Scientist: The target is small ubiquitin-related modifier 2-A, a SUMO protein that cells attach to other proteins. Where does our nanobody sit on it?

Colleague: Along the edge of its beta sheet and against the neighbouring helix. All the structures and outcomes here are computed rather than measured, so real binding may differ.

Scientist: The target sequence is: MADDKPKEGVKTENNDHINLKVAGQDGSVVQFKIKRQTPLSKLMKAYCERQGLSMRQIRFRFDGQPINETDTPAQLEMEDEDTIDVFQQQTGGSF

The starting nanobody is: AVQLQASGGGFVQPGGSLRLSCAASGFTLSIYRMGWFRQAPGKEREFVSAIILDVDLMYYADSVKGRFTISRDNSKNTVYLQMNSLRAEDTATYYCAARTKSSTGGNLQEYFSYWGQGTQVTVSS

Co-folded model of the target and the binder:
Amino acid sequence: MADDKPKEGVKTENNDHINLKVAGQDGSVVQFKIKRQTPLSKLMKAYCERQGLSMRQIRFRFDGQPINETDTPAQLEMEDEDTIDVFQQQTGGSF
Amino acid sequence: AVQLQASGGGFVQPGGSLRLSCAASGFTLSIYRMGWFRQAPGKEREFVSAIILDVDLMYYADSVKGRFTISRDNSKNTVYLQMNSLRAEDTATYYCAARTKSSTGGNLQEYFSYWGQGTQVTVSS
């Protein structure tokens, strides 16, 4: 066993990645792990491809605010385990 | 030419762990994304996890989040799938897949273009 010391400051560099959940209105969730400097457009495109959705028919929001394609987790001050909400503009009409 | 070699499958008891590896060779274009899919007998192939390599963006199906971790080897075109807390429902043939950078217009429907042979994972008491 080589558990020298679990104290190392490697955790001080966890700013590289955070975990984000992308939640649909139907309760579906996809979990992403993304660098804080990576544009969220990469996540949004991956979500759409994974879910079979069109980017033009859905909207992504964080804390109620629209996410722009060039926004990064760092710019929006996202924290680990934060949730991005997805809304489909035409599906279901009102809920 | 192009090959994806998946390995690391086997038999394990529920609650156990396995680590799958997928080594890419023969690619002349940069690999953009690698991932894992699985297919159980009588079921459709389903997505498990993927990584977009240049930005280390990882994503997971809801059924495996918190239990499976995808990662990569910096010095080689190899990805790993660490599978913990395995359940009987995880029994399947696991396939590695890759997508090279393509000029398909950058649409949201980018597919994996290359597929490896599967490696069997069996979780049974």

Numbering runs sequentially along each chain, not by an antibody scheme. The first mutant changes binder Arg33 to Tyr in CDR1 and Ile52 to Met in CDR2. Arg33 forms a salt bridge with target Glu49, while Ile52 just grazes target Ala46. Could the pair boost affinity?

Colleague: No, predicted binding falls sharply, and no reliable pose emerges. Losing the salt bridge may contribute, but the two changes can't be judged separately.

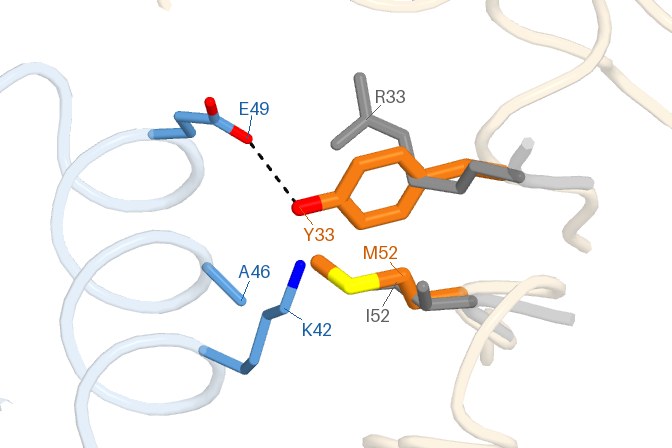
Binder Arg33 to Tyr and Ile52 to Met near target Lys42, Ala46 and Glu49, with old side chains gray, new ones orange and target residues blue. In every panel, a dashed line is a polar contact in that particular model; the text counts only contacts that most of the models share.

Scientist: Binder Met58, in CDR2, lies against target Lys33, and their backbones share a hydrogen bond. Is binding up, down or flat after Met58 to Gly?

Colleague: Far down in the prediction, with no dependable placement. Glycine removes the side chain and probably loosens the backbone that pairs with the target's strand.

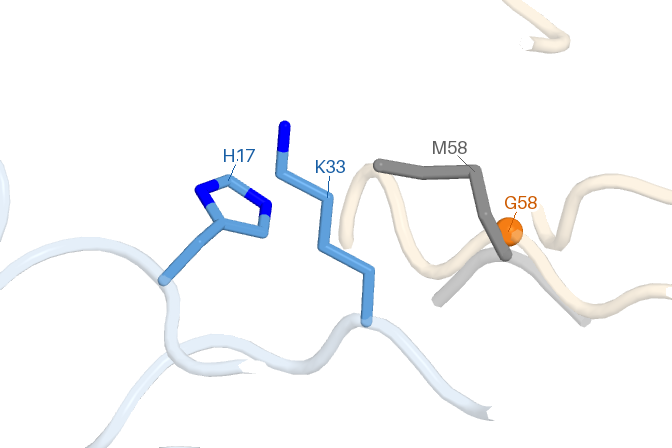
Binder Met58 to Gly, overlaid on the earlier pose, near target His17 and Lys33.

Scientist: Binder Gln109, in CDR3, makes no lasting target contact. Can I order Gln109 to Asn without worrying about losing binding?

Colleague: No, binding is expected to drop steeply, and the pose becomes uncertain. The contacts don't explain why.

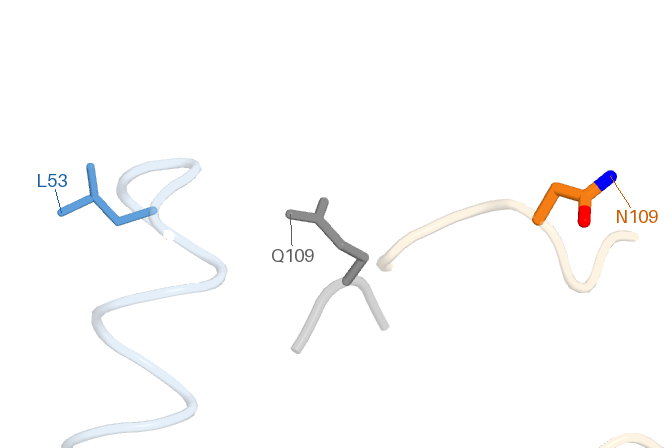
Binder Gln109 to Asn, overlaid on the earlier pose, near target Leu53.

Scientist: Binder Leu57, in CDR2, nestles among target Phe32, Ile34, Lys42 and Leu43. Would Leu57 to Met compromise the hold?

Colleague: Unlikely; the predicted hold tightens, making this the current lead. Methionine touches the same residues, and its flexible, unbranched chain may fit the greasy groove between strand and helix better. Nearby, binder Tyr59 now meets target Val30, while binder Asp56 gains a hydrogen bond to target His17 and stops packing against target Lys35.

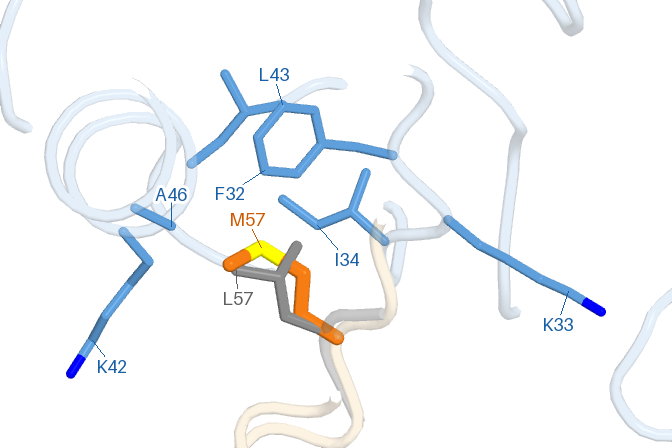
Binder Leu57 to Met among target Phe32, Lys33, Ile34, Lys42, Leu43 and Ala46.

Scientist: With binder Met57 now in that groove, could Met57 to Gln boost affinity?

Colleague: No, modelled binding is much weaker, with no settled pose. Glutamine has a similar reach, but burying its polar amide among hydrophobic side chains is probably costly.

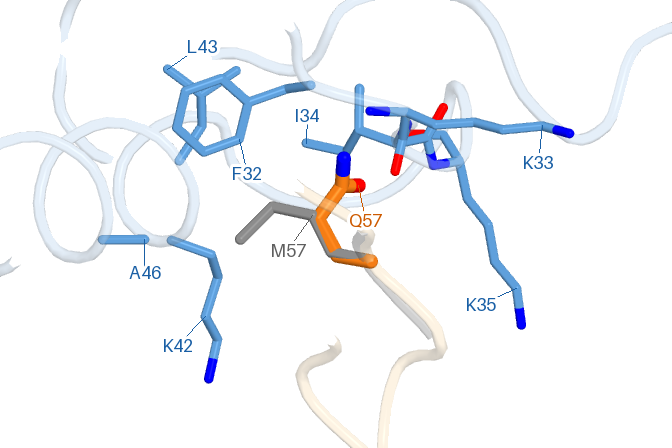
Binder Met57 to Gln, overlaid on the earlier pose, near target Phe32, Ile34, Lys42 and Leu43.

Scientist: And binder Met57 to Trp, in the same groove: up, down or flat?

Colleague: Down heavily, by prediction, and the nanobody can't be placed with confidence. The rigid double ring is probably too bulky for the space.

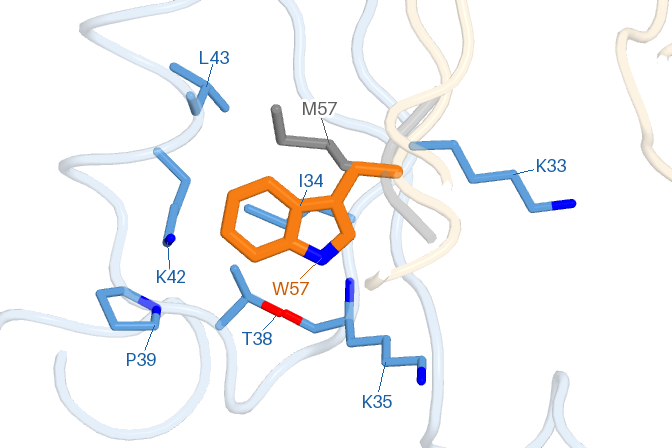
Binder Met57 to Trp, overlaid on the earlier pose, near target Ile34, Thr38, Pro39, Lys42 and Leu43.

Scientist: Back to binder Met58, alongside target Lys33. Can I safely order Met58 to Asp?

Colleague: No, expect a large loss of binding, with no clear pose. An acid beside a lysine sounds attractive, but short, charged aspartate probably can't replace methionine's packing along the lysine's hydrocarbon stem.

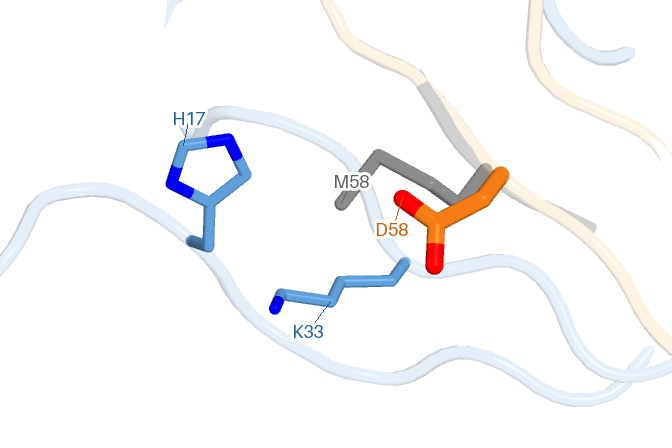
Binder Met58 to Asp near target His17 and Lys33.

Scientist: Binder Asp56, in CDR2, hydrogen-bonds with target His17, including through backbone. Would Asp56 to Asn weaken the hold?

Colleague: Yes, severely in the prediction, leaving the pose in doubt. Asparagine keeps the size but loses the charge and swaps an acceptor oxygen for a donor group. That may suit target His17 and nearby Lys35 poorly.

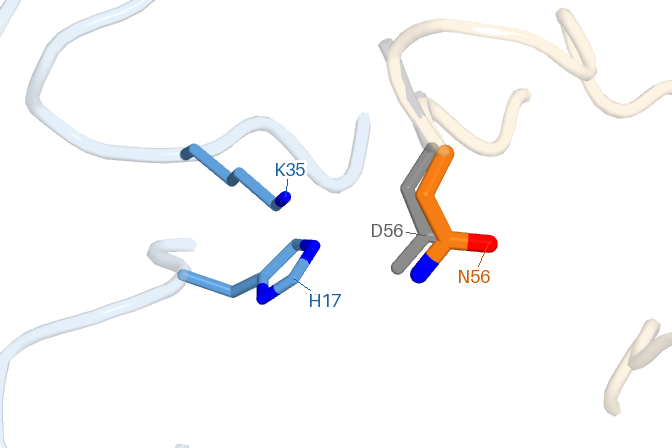
Binder Asp56 to Asn, overlaid on the earlier pose, near target His17 and Lys35.

Scientist: Binder Arg33 pairs with target Glu49, and binder Met58 with target Lys33. Could Arg33 to Ile plus Met58 to Glu strengthen binding?

Colleague: No, computed binding is far worse, without a trustworthy pose. The mutant gives up both a salt bridge and methionine's packing, and either or both could be responsible.

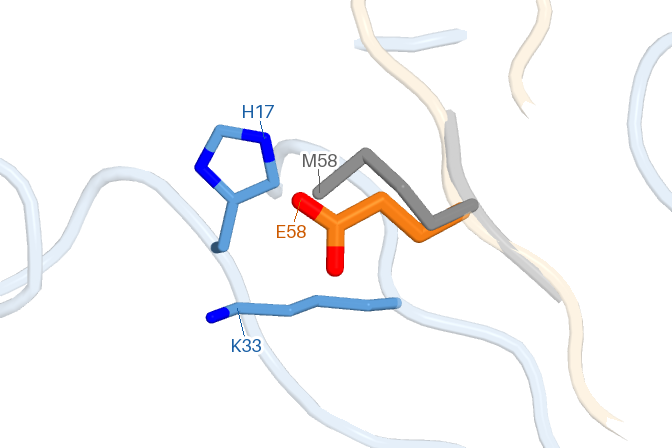
Binder Met58 to Glu, overlaid on the earlier pose, near target His17 and Lys33.

Scientist: Binder Leu108, in CDR3, touches target Lys45 in the starting design but has no consistent partner in the current lead. Up, down or flat after Leu108 to Val?

Colleague: Up, as predicted, so this becomes the current lead. Valine has no consistent partner either, though binder Tyr60 now rests against target Gln31. The benefit may be indirect, as the contacts give no clear cause.

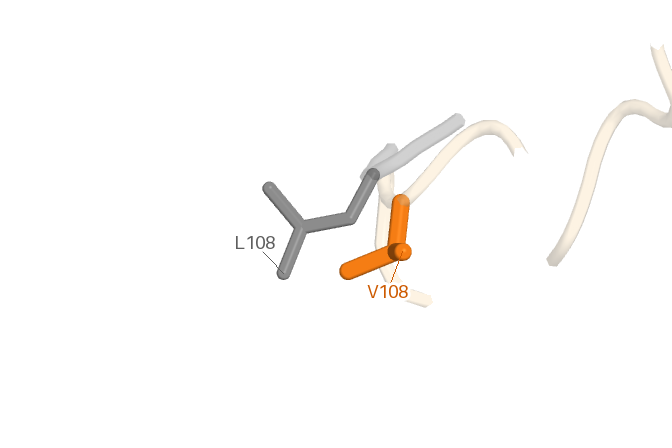
Binder Leu108 to Val, with no target residue close enough to draw.

Scientist: Binder Asp56 now leans on target His17 as well as hydrogen-bonding to it. Can I order Asp56 to Ser without losing binding?

Colleague: No, predicted binding plunges, and the arrangement is unresolved. Serine is shorter and, like asparagine, neutral, which suggests that the carboxylate itself matters.

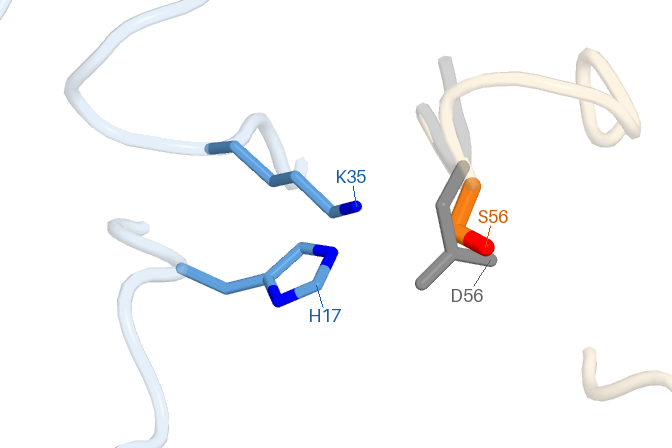
Binder Asp56 to Ser, overlaid on the earlier pose, near target His17 and Lys35.

Scientist: Take binder Ser30 to Asp in CDR1 with Arg99 to Ala in CDR3. Ser30 has no regular target contact, while Arg99 forms a salt bridge with target Glu49 in the current lead. Would these compromise the hold?

Colleague: Unlikely; the modelled hold tightens, and both changes join the current lead. Neither new residue steadily touches the target, so the contacts don't account for the gain. Binder Arg33 still pairs with target Glu49, perhaps making the lost bridge dispensable, but neither change can take the credit alone.

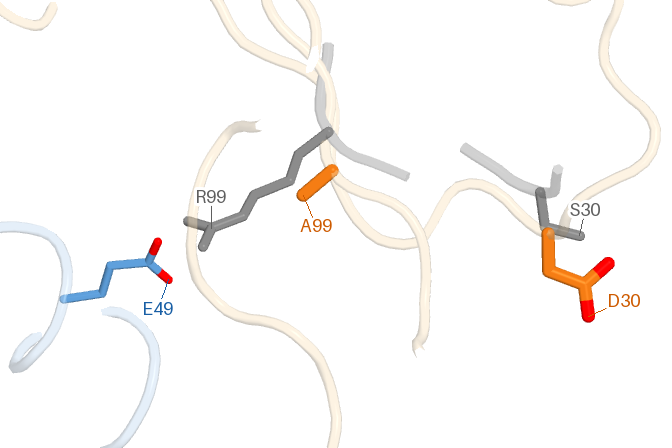
Binder Arg99 to Ala and Ser30 to Asp, shown with target Glu49.

Scientist: Binder Met58 still lies against target Lys33. Could Met58 to Arg raise affinity?

Colleague: No, it is predicted to lower it greatly, with no convincing pose. Arginine has the length, but its positive tip probably sits badly beside the lysine.

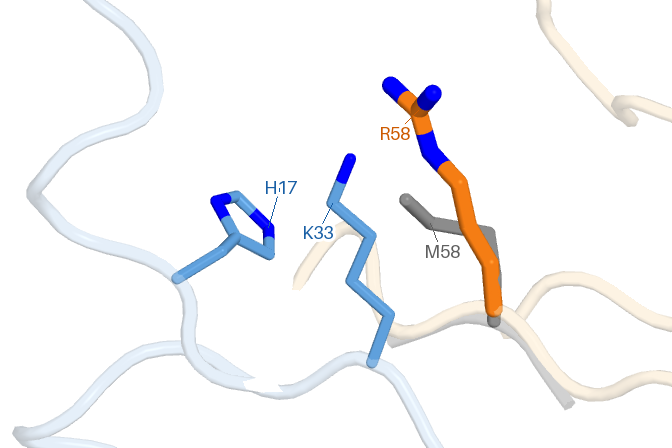
Binder Met58 to Arg, overlaid on the earlier pose, near target His17 and Lys33.

Scientist: Binder Met57 still contacts target Phe32, Ile34, Lys42 and Leu43. Up, down or flat for Met57 to Phe?

Colleague: Far down, computationally, and the placement is unreliable. Taken with tryptophan, this suggests that being hydrophobic isn't enough and that the groove accommodates aliphatic chains better than rings.

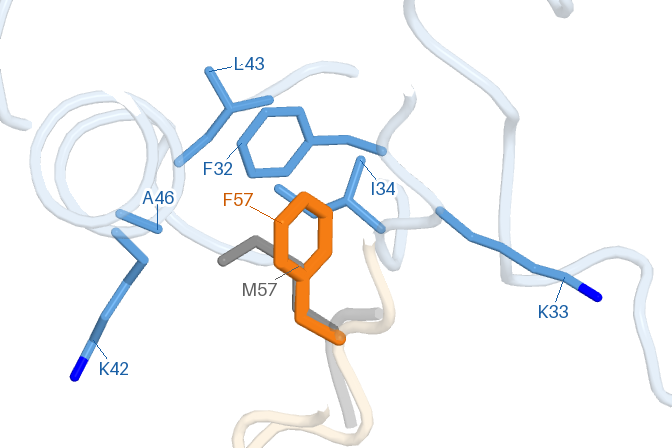
Binder Met57 to Phe, overlaid on the earlier pose, near target Phe32, Ile34, Lys42 and Leu43.

Scientist: Binder Met58 has both its backbone bond and its packing with target Lys33. Can I order Met58 to Thr without worry?

Colleague: No, expected binding drops a long way. Threonine keeps the backbone hydrogen bond but loses the packing. That suggests strand pairing alone is insufficient and methionine's long nonpolar side chain matters too.

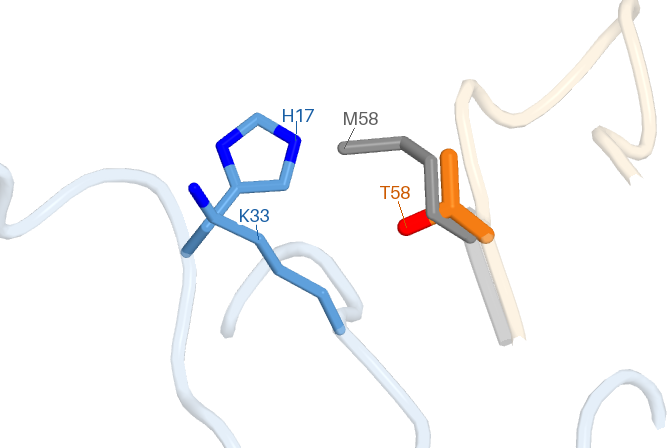
Binder Met58 to Thr near target His17 and Lys33.

Scientist: Binder Tyr59, in CDR2, sits against target Val30, Phe32 and Ala46. Would Tyr59 to Trp loosen the hold?

Colleague: Yes, the predicted hold is far weaker, with no well-defined pose. The larger ring may not fit between strand and helix, and the lost hydroxyl could also matter.

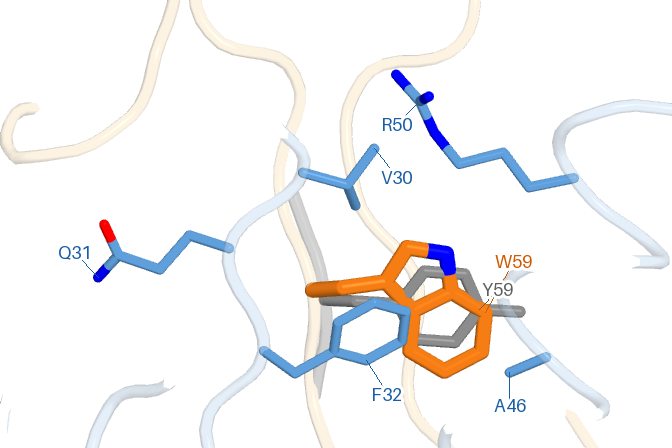
Binder Tyr59 to Trp near target Val30, Gln31, Phe32, Ala46 and Arg50.

Scientist: Binder Val55, in CDR2, touches Thr38 in a target loop. Could Val55 to Asn improve binding?

Colleague: No, modelled binding falls steeply, and no firm pose appears. A polar amide probably substitutes poorly for valine's compact nonpolar contact, or it may alter the binder's loop shape.

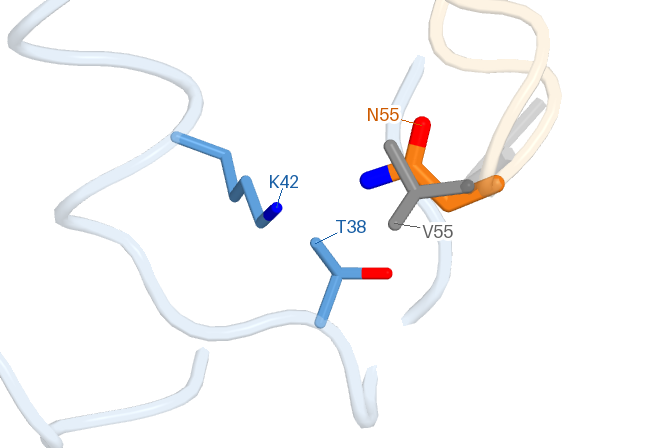
Binder Val55 to Asn, overlaid on the earlier pose, near target Thr38 and Lys42.

Scientist: And binder Met58 to Asn, where methionine lines up with target Lys33: up, down or flat?

Colleague: Down by a wide margin in the prediction, with the pose undetermined. Asparagine is uncharged but short and polar, so it probably can't supply the packing either.

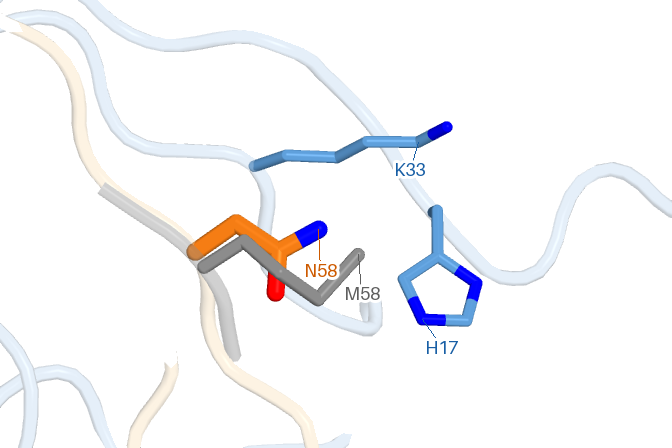
Binder Met58 to Asn near target His17 and Lys33.

Scientist: Which design comes out best overall?

Colleague: The one carrying Ser30 to Asp, Leu57 to Met, Arg99 to Ala and Leu108 to Val. It is predicted to bind far better than the start, though confidence in its modelled interface is only moderate.

Its sequence is: AVQLQASGGGFVQPGGSLRLSCAASGFTLDIYRMGWFRQAPGKEREFVSAIILDVDMMYYADSVKGRFTISRDNSKNTVYLQMNSLRAEDTATYYCAAATKSSTGGNVQEYFSYWGQGTQVTVSS

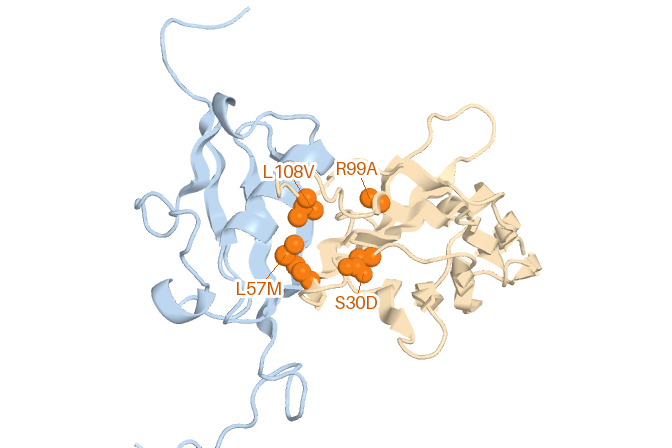
The whole final complex, with the target pale blue, the binder pale orange and side chains that differ from the start as orange spheres.

Scientist: So what does this target want from a binder?

Colleague: The predictions favor an interface built around CDR2. The backbones of binder Met58 and Tyr60 pair with target Lys33 and Gln31, while binder position 57 fills the hydrophobic groove, with methionine preferred over leucine. Around it, they favor compact, nonpolar Val55 against target Thr38, acidic Asp56 at target His17, long, nonpolar Met58 along target Lys33, and aromatic Tyr59 over target Val30, Phe32 and Ala46.

On the helix, binder Arg33 bridges to target Glu49 and binder Phe47 rests on target Arg50, although no mutant isolates either contact. The predictions also favor Val108, and Asp30 with Ala99, none of which steadily touches the target.

They argue against rings or a polar amide at binder position 57, short or charged replacements at 58, losing the acid at 56, asparagine at 55 and tryptophan at 59. They also favor keeping binder Gln109, so a residue with no lasting target contact isn't necessarily free to change.